# Substitutions in a minibinder against a bacterial DUF3703 protein

A tryptophan stood out in the binding site of this bacterial DUF3703 domain-containing protein, its broad indole ring lying near a proline and a leucine in a helical stretch.

Target sequence: MDAALQQHVDQALAHARAAMAAGDLDAAWPHLERAHILGQRGAWPHVQAHWLMLAWGIRRRSPTEIFGQLIRLALAAPASWLGTYPTGNTGGASVSMFKPMPIPPDLQRLLDPEPPSAAP

Starting minibinder, 82 residues: MSKREQIIAKYGGIVAFLDGLVEAFKKADAALRKSGKIPREVVDLLKDVFDEVIRILYGQARENLERELAEEAEEEARRRHN

A model of the two together, with the target as the first chain:
């Protein structure tokens, strides 16, 4: 297991929880997206990210987010176990759950320690 | 428990989880249609999406199982040579 990656996922989840506990839902969301992008390859962190996104939707009183997260939560573990998740997806209900998305460079370094080469 | 048996048990557990999702979705689909609160074409679309995703997951599980069993057979053959 990628212990360094797991630590970054745990940090993102912790920051999201702290922001939600402080009542700052807007501040929490980028941390949840970070946790989802980094944690998709692990069944448990993938589930944790969607669980907190569900909690976020409930507190935001967003039916769209609530229903979207219930579906994503149900599929998170098998998607991670089988490696069928769309890389870079931010996890929110406003984005198709099938859509691969560009990974921000700082997160890409955490996921893949070898950067893409422009000239071999 | 042999490595081969561990691989089979792993994918057996994943398939059992998918079976549970299918059963849960059947109940949710029936409830949505009975309630009448969501347009039928939306419920039909949800079912079509779920069916497609679940087919992909079962197929990937089969593919992963076959790959891991083949890799273990090669590894076992190497061990017997030592």

All structures here were predicted by computer, and each outcome was calculated from the modelled interface rather than measured. Every variant was made from the running best and compared with it.

## Variant 1: L18R and L21S

On the binder's first helix, Leu18 rested on target Pro78 and Leu21 on target Ala74. With arginine and serine in their places, predicted affinity was far lower. No reliable binding pose emerged. A charged side chain and a small polar one probably covered this nonpolar surface poorly, though their effects could not be separated.

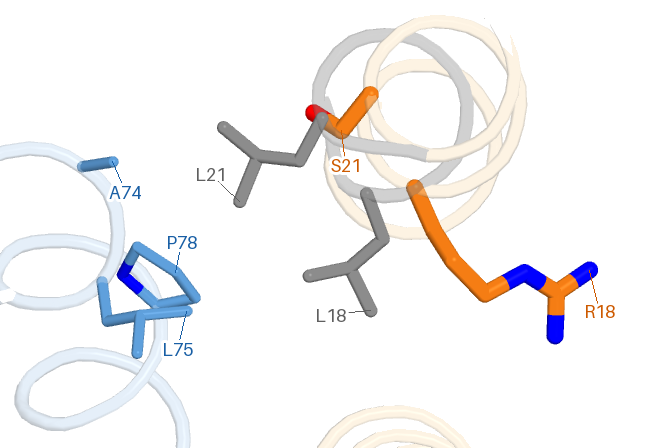
L18R and L21S, overlaid on the earlier pose near target Ala74, Leu75 and Pro78, with old side chains gray, new ones orange and target residues blue. The close-ups each come from a single predicted structure, whose polar contacts are dashed; some don't hold up in repeat predictions, and the text doesn't count them.

## Variant 2: Y11F and L57S

Binder Tyr11, on the first helix, only grazed target Leu82, while Leu57, on the second, packed against target Pro78 and Leu82. The modelled interaction became much weaker with phenylalanine and serine there, and the binder's placement was uncertain. Loss of the leucine's packing seemed a likelier cause than loss of the tyrosine's hydroxyl, but neither was tested alone.

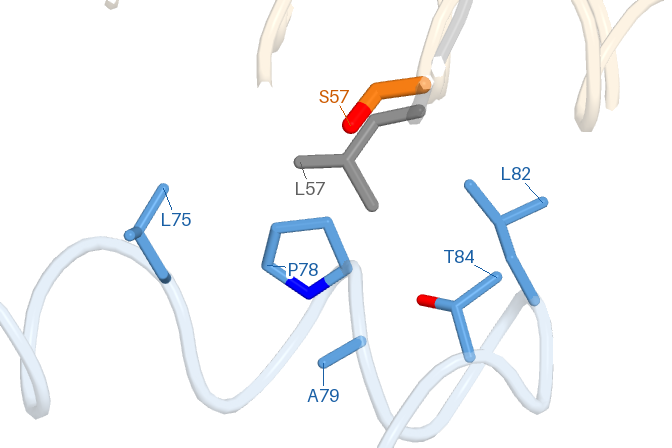
L57S, overlaid on the earlier pose near target Leu75, Pro78, Ala79 and Leu82.

## Variant 3: F17M and L18F

These substitutions moved an aromatic ring one position along the first helix, where binder Phe17 had touched target Pro78 and Trp81, and Leu18 had shared the proline. The pair was expected to hurt badly. Without a dependable pose the new contacts were unknown, but the result suggested that shape mattered here as well as hydrophobicity.

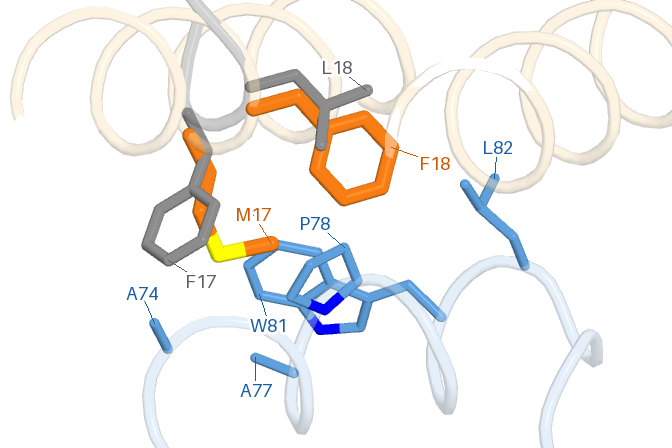
F17M and L18F, overlaid on the earlier pose near target Ala74, Pro78 and Trp81.

## Variant 4: V49H and L57A

On the second helix, histidine replaced binder Val49, which brushed target Met97, and alanine replaced Leu57, which lay against target Pro78 and Leu82. Predicted affinity fell, and the complex could not be modelled with confidence. Like serine, alanine was probably too short to supply the leucine's packing, although the histidine may also have contributed.

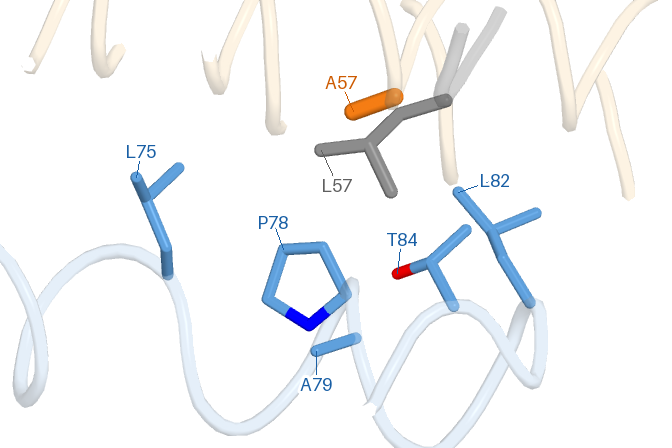
L57A beside target Leu75, Pro78, Ala79 and Leu82.

## Variant 5: V53F and N64M

Binder Val53 sat against target Leu75 and Phe98, and Asn64, farther along the second helix, hydrogen-bonded to the backbone of target Leu82. Changing them to phenylalanine and methionine greatly weakened the modelled interaction. No trustworthy pose remained. The ring may have crowded the valine's space, and methionine's side chain could not replace the amide's hydrogen bond.

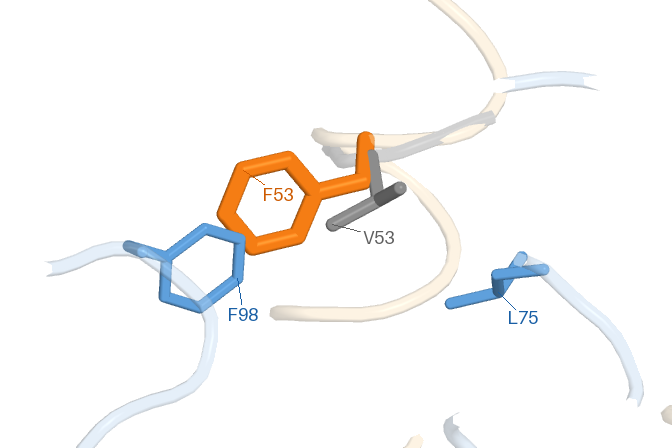
V53F, overlaid on the earlier pose near target Leu75 and Phe98.

## Variant 6: I14L

Ile14, on the binder's first helix, contacted target Trp81 and Leu82 and was exchanged for its isomer, leucine. Predicted affinity dropped sharply, leaving no convincing pose. Since size and hydrophobicity hardly changed, the fit probably depended on isoleucine's branch lying close to the backbone.

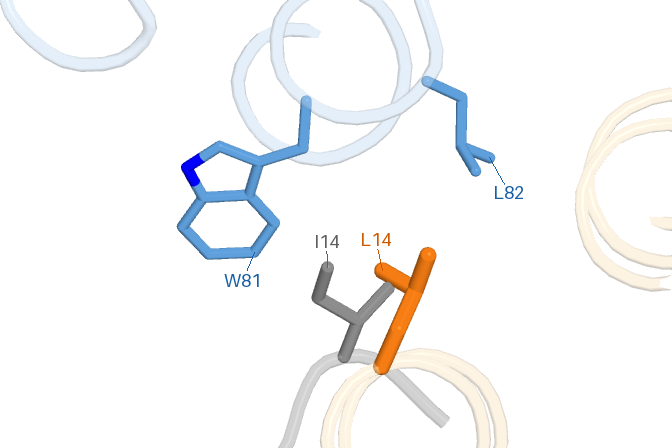
I14L beside target Trp81 and Leu82.

## Variant 7: L21D

Aspartate replaced binder Leu21, the first-helix residue covering target Ala74. This single substitution was expected to hurt severely. The binder could not be placed reliably, plausibly because burying a carboxylate against alanine strips away its water without offering a polar partner. The starting design was still the running best.

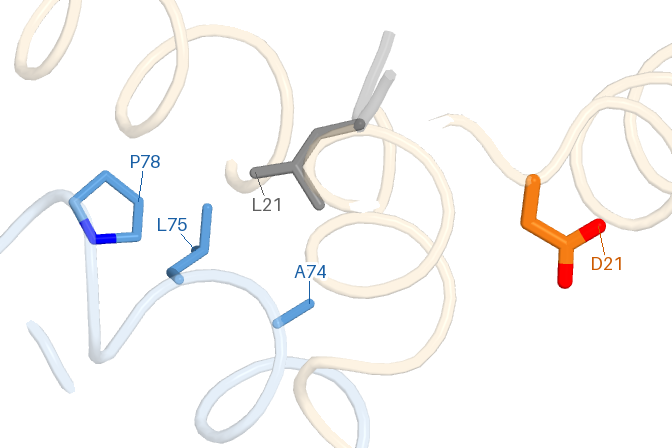
L21D, overlaid on the earlier pose near target Ala74, Leu75 and Pro78.

## Variant 8: V49Q

Binder Val49, in marginal contact with target Met97 from the second helix, became glutamine. The modelled interaction grew stronger, and V49Q was carried forward.

Gln49 itself only skimmed target Ile71 and Arg72, so its own contacts did not explain the gain. Elsewhere, binder Leu46 now packed against target Phe67, and binder Leu57 reached target Leu75 and Ala79. The second helix may have settled more closely onto the target.

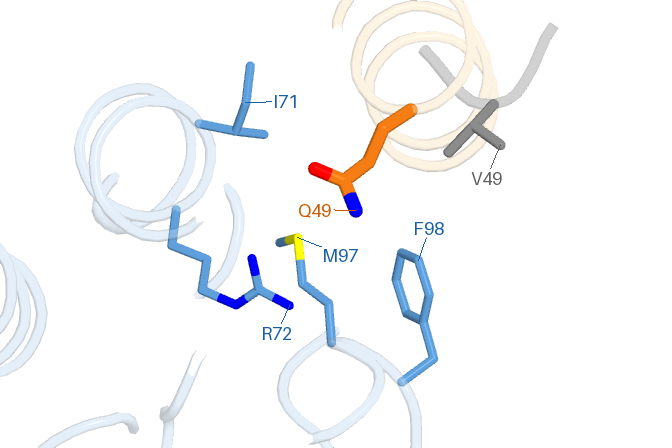
V49Q among target Ile71, Arg72, Met97 and Phe98.

## Variant 9: L45Y and V53A

On the second helix, tyrosine replaced binder Leu45, which had no consistent target contact, and alanine replaced Val53, which now touched target Leu75, Met97 and Phe98. Predicted affinity rose, and both substitutions joined V49Q in the running best.

Tyr45 lay against target Thr64 and hydrogen-bonded to the backbone of target Ala93. Ala53 kept Met97 and Phe98 but lost Leu75. Binder Leu32, Ile38 and Val42 gained contacts with target Phe67, Pro63 and Thr64, respectively, while binder Gln60 left target Thr84. Tyrosine's reach and hydroxyl may have anchored this end of the site while alanine allowed a closer approach, but neither could be credited alone.

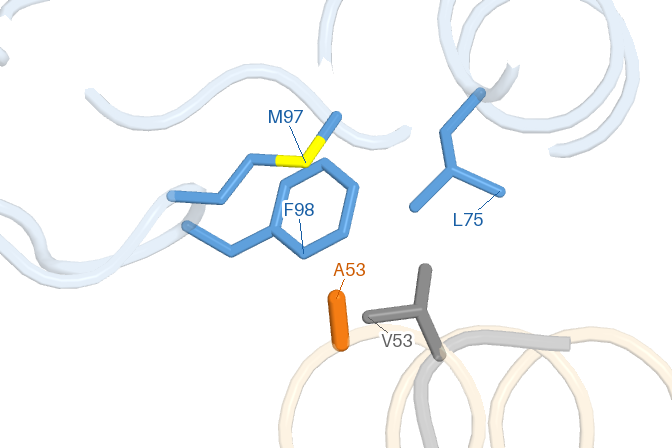
V53A beside target Leu75, Met97 and Phe98.

## Variant 10: Q60K

Gln60, on the binder's second helix, leaned on target Leu82. A lysine there lowered predicted affinity. It touched the same leucine, so the contacts offered no explanation, though a positive charge may have been less welcome than a neutral amide beside that nonpolar side chain.

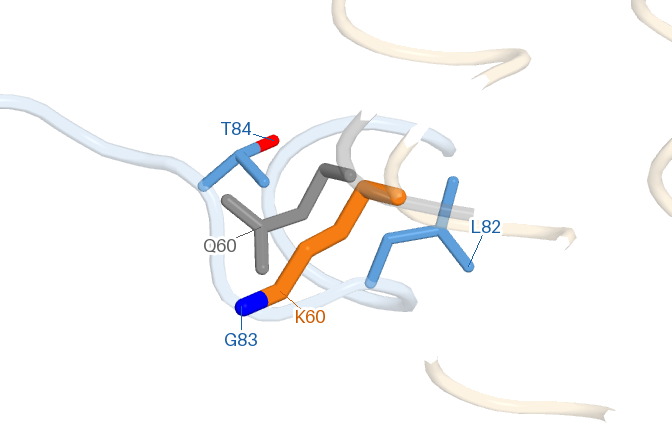
Q60K near target Leu82, Gly83 and Thr84.

## Variant 11: A61V and N64W

Both of these second-helix positions engaged target Leu82, binder Ala61 by packing and Asn64 by a hydrogen bond to its backbone. With valine and tryptophan, the modelled interaction was far weaker and the pose unresolved. Added bulk at either position may have obstructed the approach, and the asparagine's amide was gone.

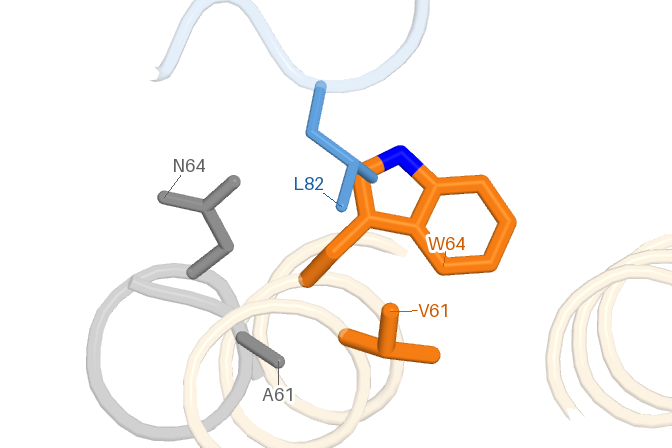
A61V and N64W beside target Leu82.

## Variant 12: Q49W and A53M

In the running best, binder Gln49 hydrogen-bonded to target Arg72 and to the backbone of Ala93 and Val95, while binder Ala53 touched target Met97 and Phe98. Putting tryptophan and methionine at these second-helix positions was expected to hurt.

Trp49 packed against target Ile71, Leu75, Met97 and Phe98, and Met53 against Leu75 and Phe98. Binder Gln60 regained target Thr84, but binder Phe25, Leu32 and Ile38 lost their respective contacts with target Ile71, Phe67 and Pro63. The new nonpolar packing apparently did not repay the lost hydrogen bonds, and the bulk may have levered part of the binder away.

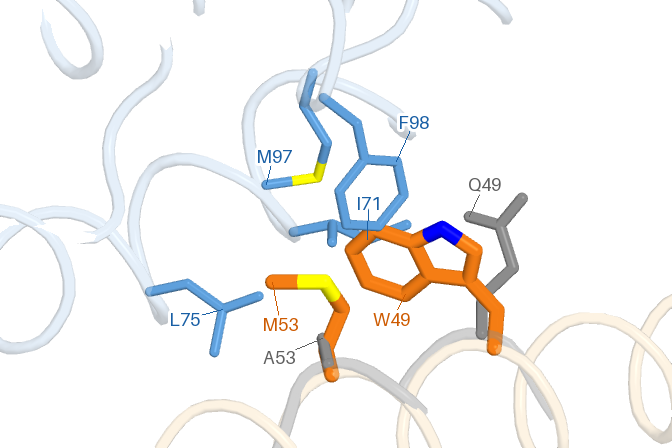
Q49W and A53M near target Ile71, Leu75, Met97 and Phe98, with the old binder overlaid on the new pose.

## Variant 13: V42A and N64Y

Binder Val42, early in the second helix, contacted target Thr64, and Asn64 held the backbone of target Leu82. Predicted affinity was much lower with alanine and tyrosine, and no credible pose was found. Every replacement of Asn64 had accompanied a large predicted loss, which suggested that its hydrogen bond mattered. Each came with another substitution, however, and here shortening Val42 could also have cost packing.

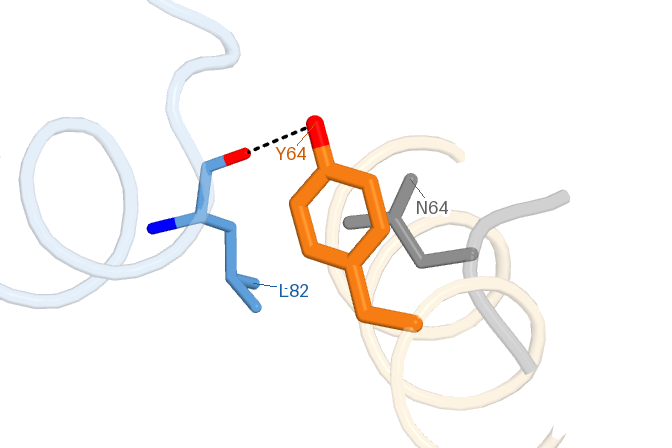
N64Y beside target Leu82.

## Variant 14: L21M and A53S

Methionine replaced binder Leu21, which met target Ala74 from the first helix, and serine replaced Ala53, which met target Met97 and Phe98 from the second. Together they were expected to help, and both entered the running best.

Met21 kept Ala74 and extended to target Leu75, whereas Ser53 touched only Phe98. A flexible nonpolar chain at position 21 plausibly covered a surface that serine and aspartate had suited poorly, while position 53 stayed small. The individual contributions were not isolated.

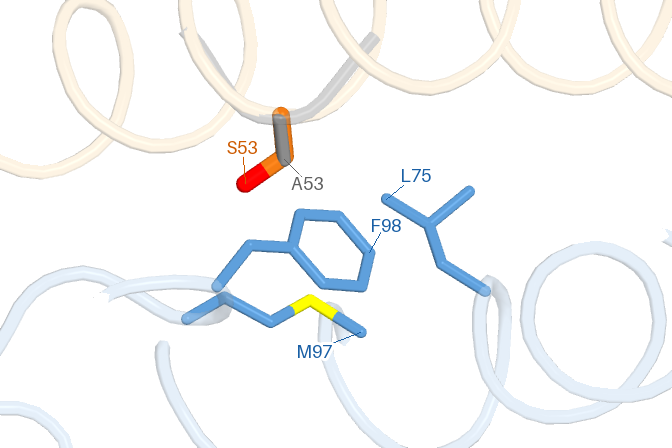
A53S beside target Leu75, Met97 and Phe98.

## Variant 15: L32M and L46N

Binder Leu32, on the first helix, touched target Phe67, and Leu46, on the second, touched target Phe67 and Ile71. The modelled interaction weakened when they became methionine and asparagine.

The new side chains kept those partners. However, binder Ile38 lost target Pro63, binder Tyr45 lost target Thr64, and binder Gln49 lost its hydrogen bond to the backbone of target Ala93. A polar amide on this hydrophobic patch may have unsettled the neighbouring contacts, though the methionine could have played a part.

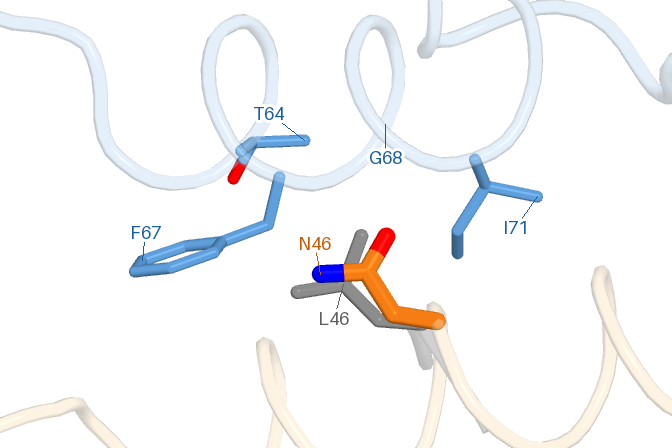
L46N near target Thr64, Phe67, Gly68 and Ile71.

## Variant 16: F17L and L18Y

On the first helix, leucine replaced binder Phe17, which lay across target Pro78 and Trp81, and tyrosine replaced Leu18, also on Pro78. Predicted affinity fell steeply, with no pose secure enough to interpret. As with F17M and L18F, removing the ring at 17 while adding one at 18 probably spoiled the fit around the proline.

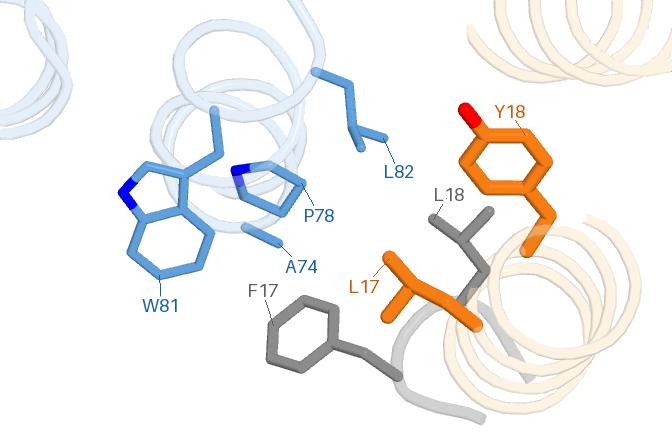
F17L and L18Y near target Ala74, Pro78, Trp81 and Leu82.

## The design with L21M, L45Y, V49Q and V53S

Variant 14 was the best overall, with a confidently modelled interface and a predicted affinity far above that of the start.

Final sequence: MSKREQIIAKYGGIVAFLDGMVEAFKKADAALRKSGKIPREVVDYLKDQFDESIRILYGQARENLERELAEEAEEEARRRHN

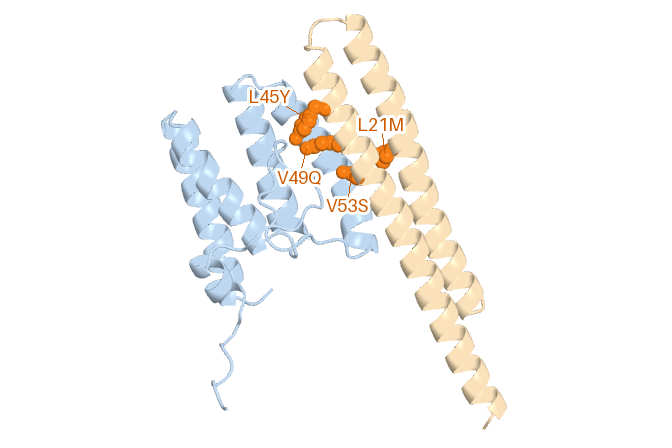
The whole final complex, with the target pale blue, the binder pale orange and the side chains that differ from the start as orange spheres.

## What the predictions favored against this target

Around target Pro78, Trp81 and Leu82, the predictions favored precisely shaped nonpolar side chains on the binder: isoleucine at 14, phenylalanine at 17, and leucines at 18 and 57. Binder Tyr11, a neutral Gln60 and a small Ala61 also surrounded Leu82, and Asn64 bonded to its backbone.

The hydrophobic cover continued with binder Met21 on target Ala74 and Leu75, binder Phe25 and Phe50 on target Ile71, and binder Leu32, Leu46 and the loop residue Ile38 on target Phe67. Binder Val42 and Tyr45 met target Thr64.

Facing the target's loop, hydrogen-bonding side chains were favored. Binder Tyr45 reached the backbone of target Ala93 and Ser94, binder Gln49 linked target Arg72 with the backbone of Ala93 and Val95, and binder Glu52 bonded to target Ser96. Against target Phe98, the preferred designs had a small alanine or serine at binder position 53, with Ile56 adding packing in the final model.

The predictions argued against charge at binder positions 18, 21 and 60, a polar residue at 46, a shortened side chain at 57, and bulky replacements at 49, 53, 61 and 64. Much of that advice rested on paired substitutions, but I14L alone showed that even a shifted methyl group could cost a great deal of predicted affinity.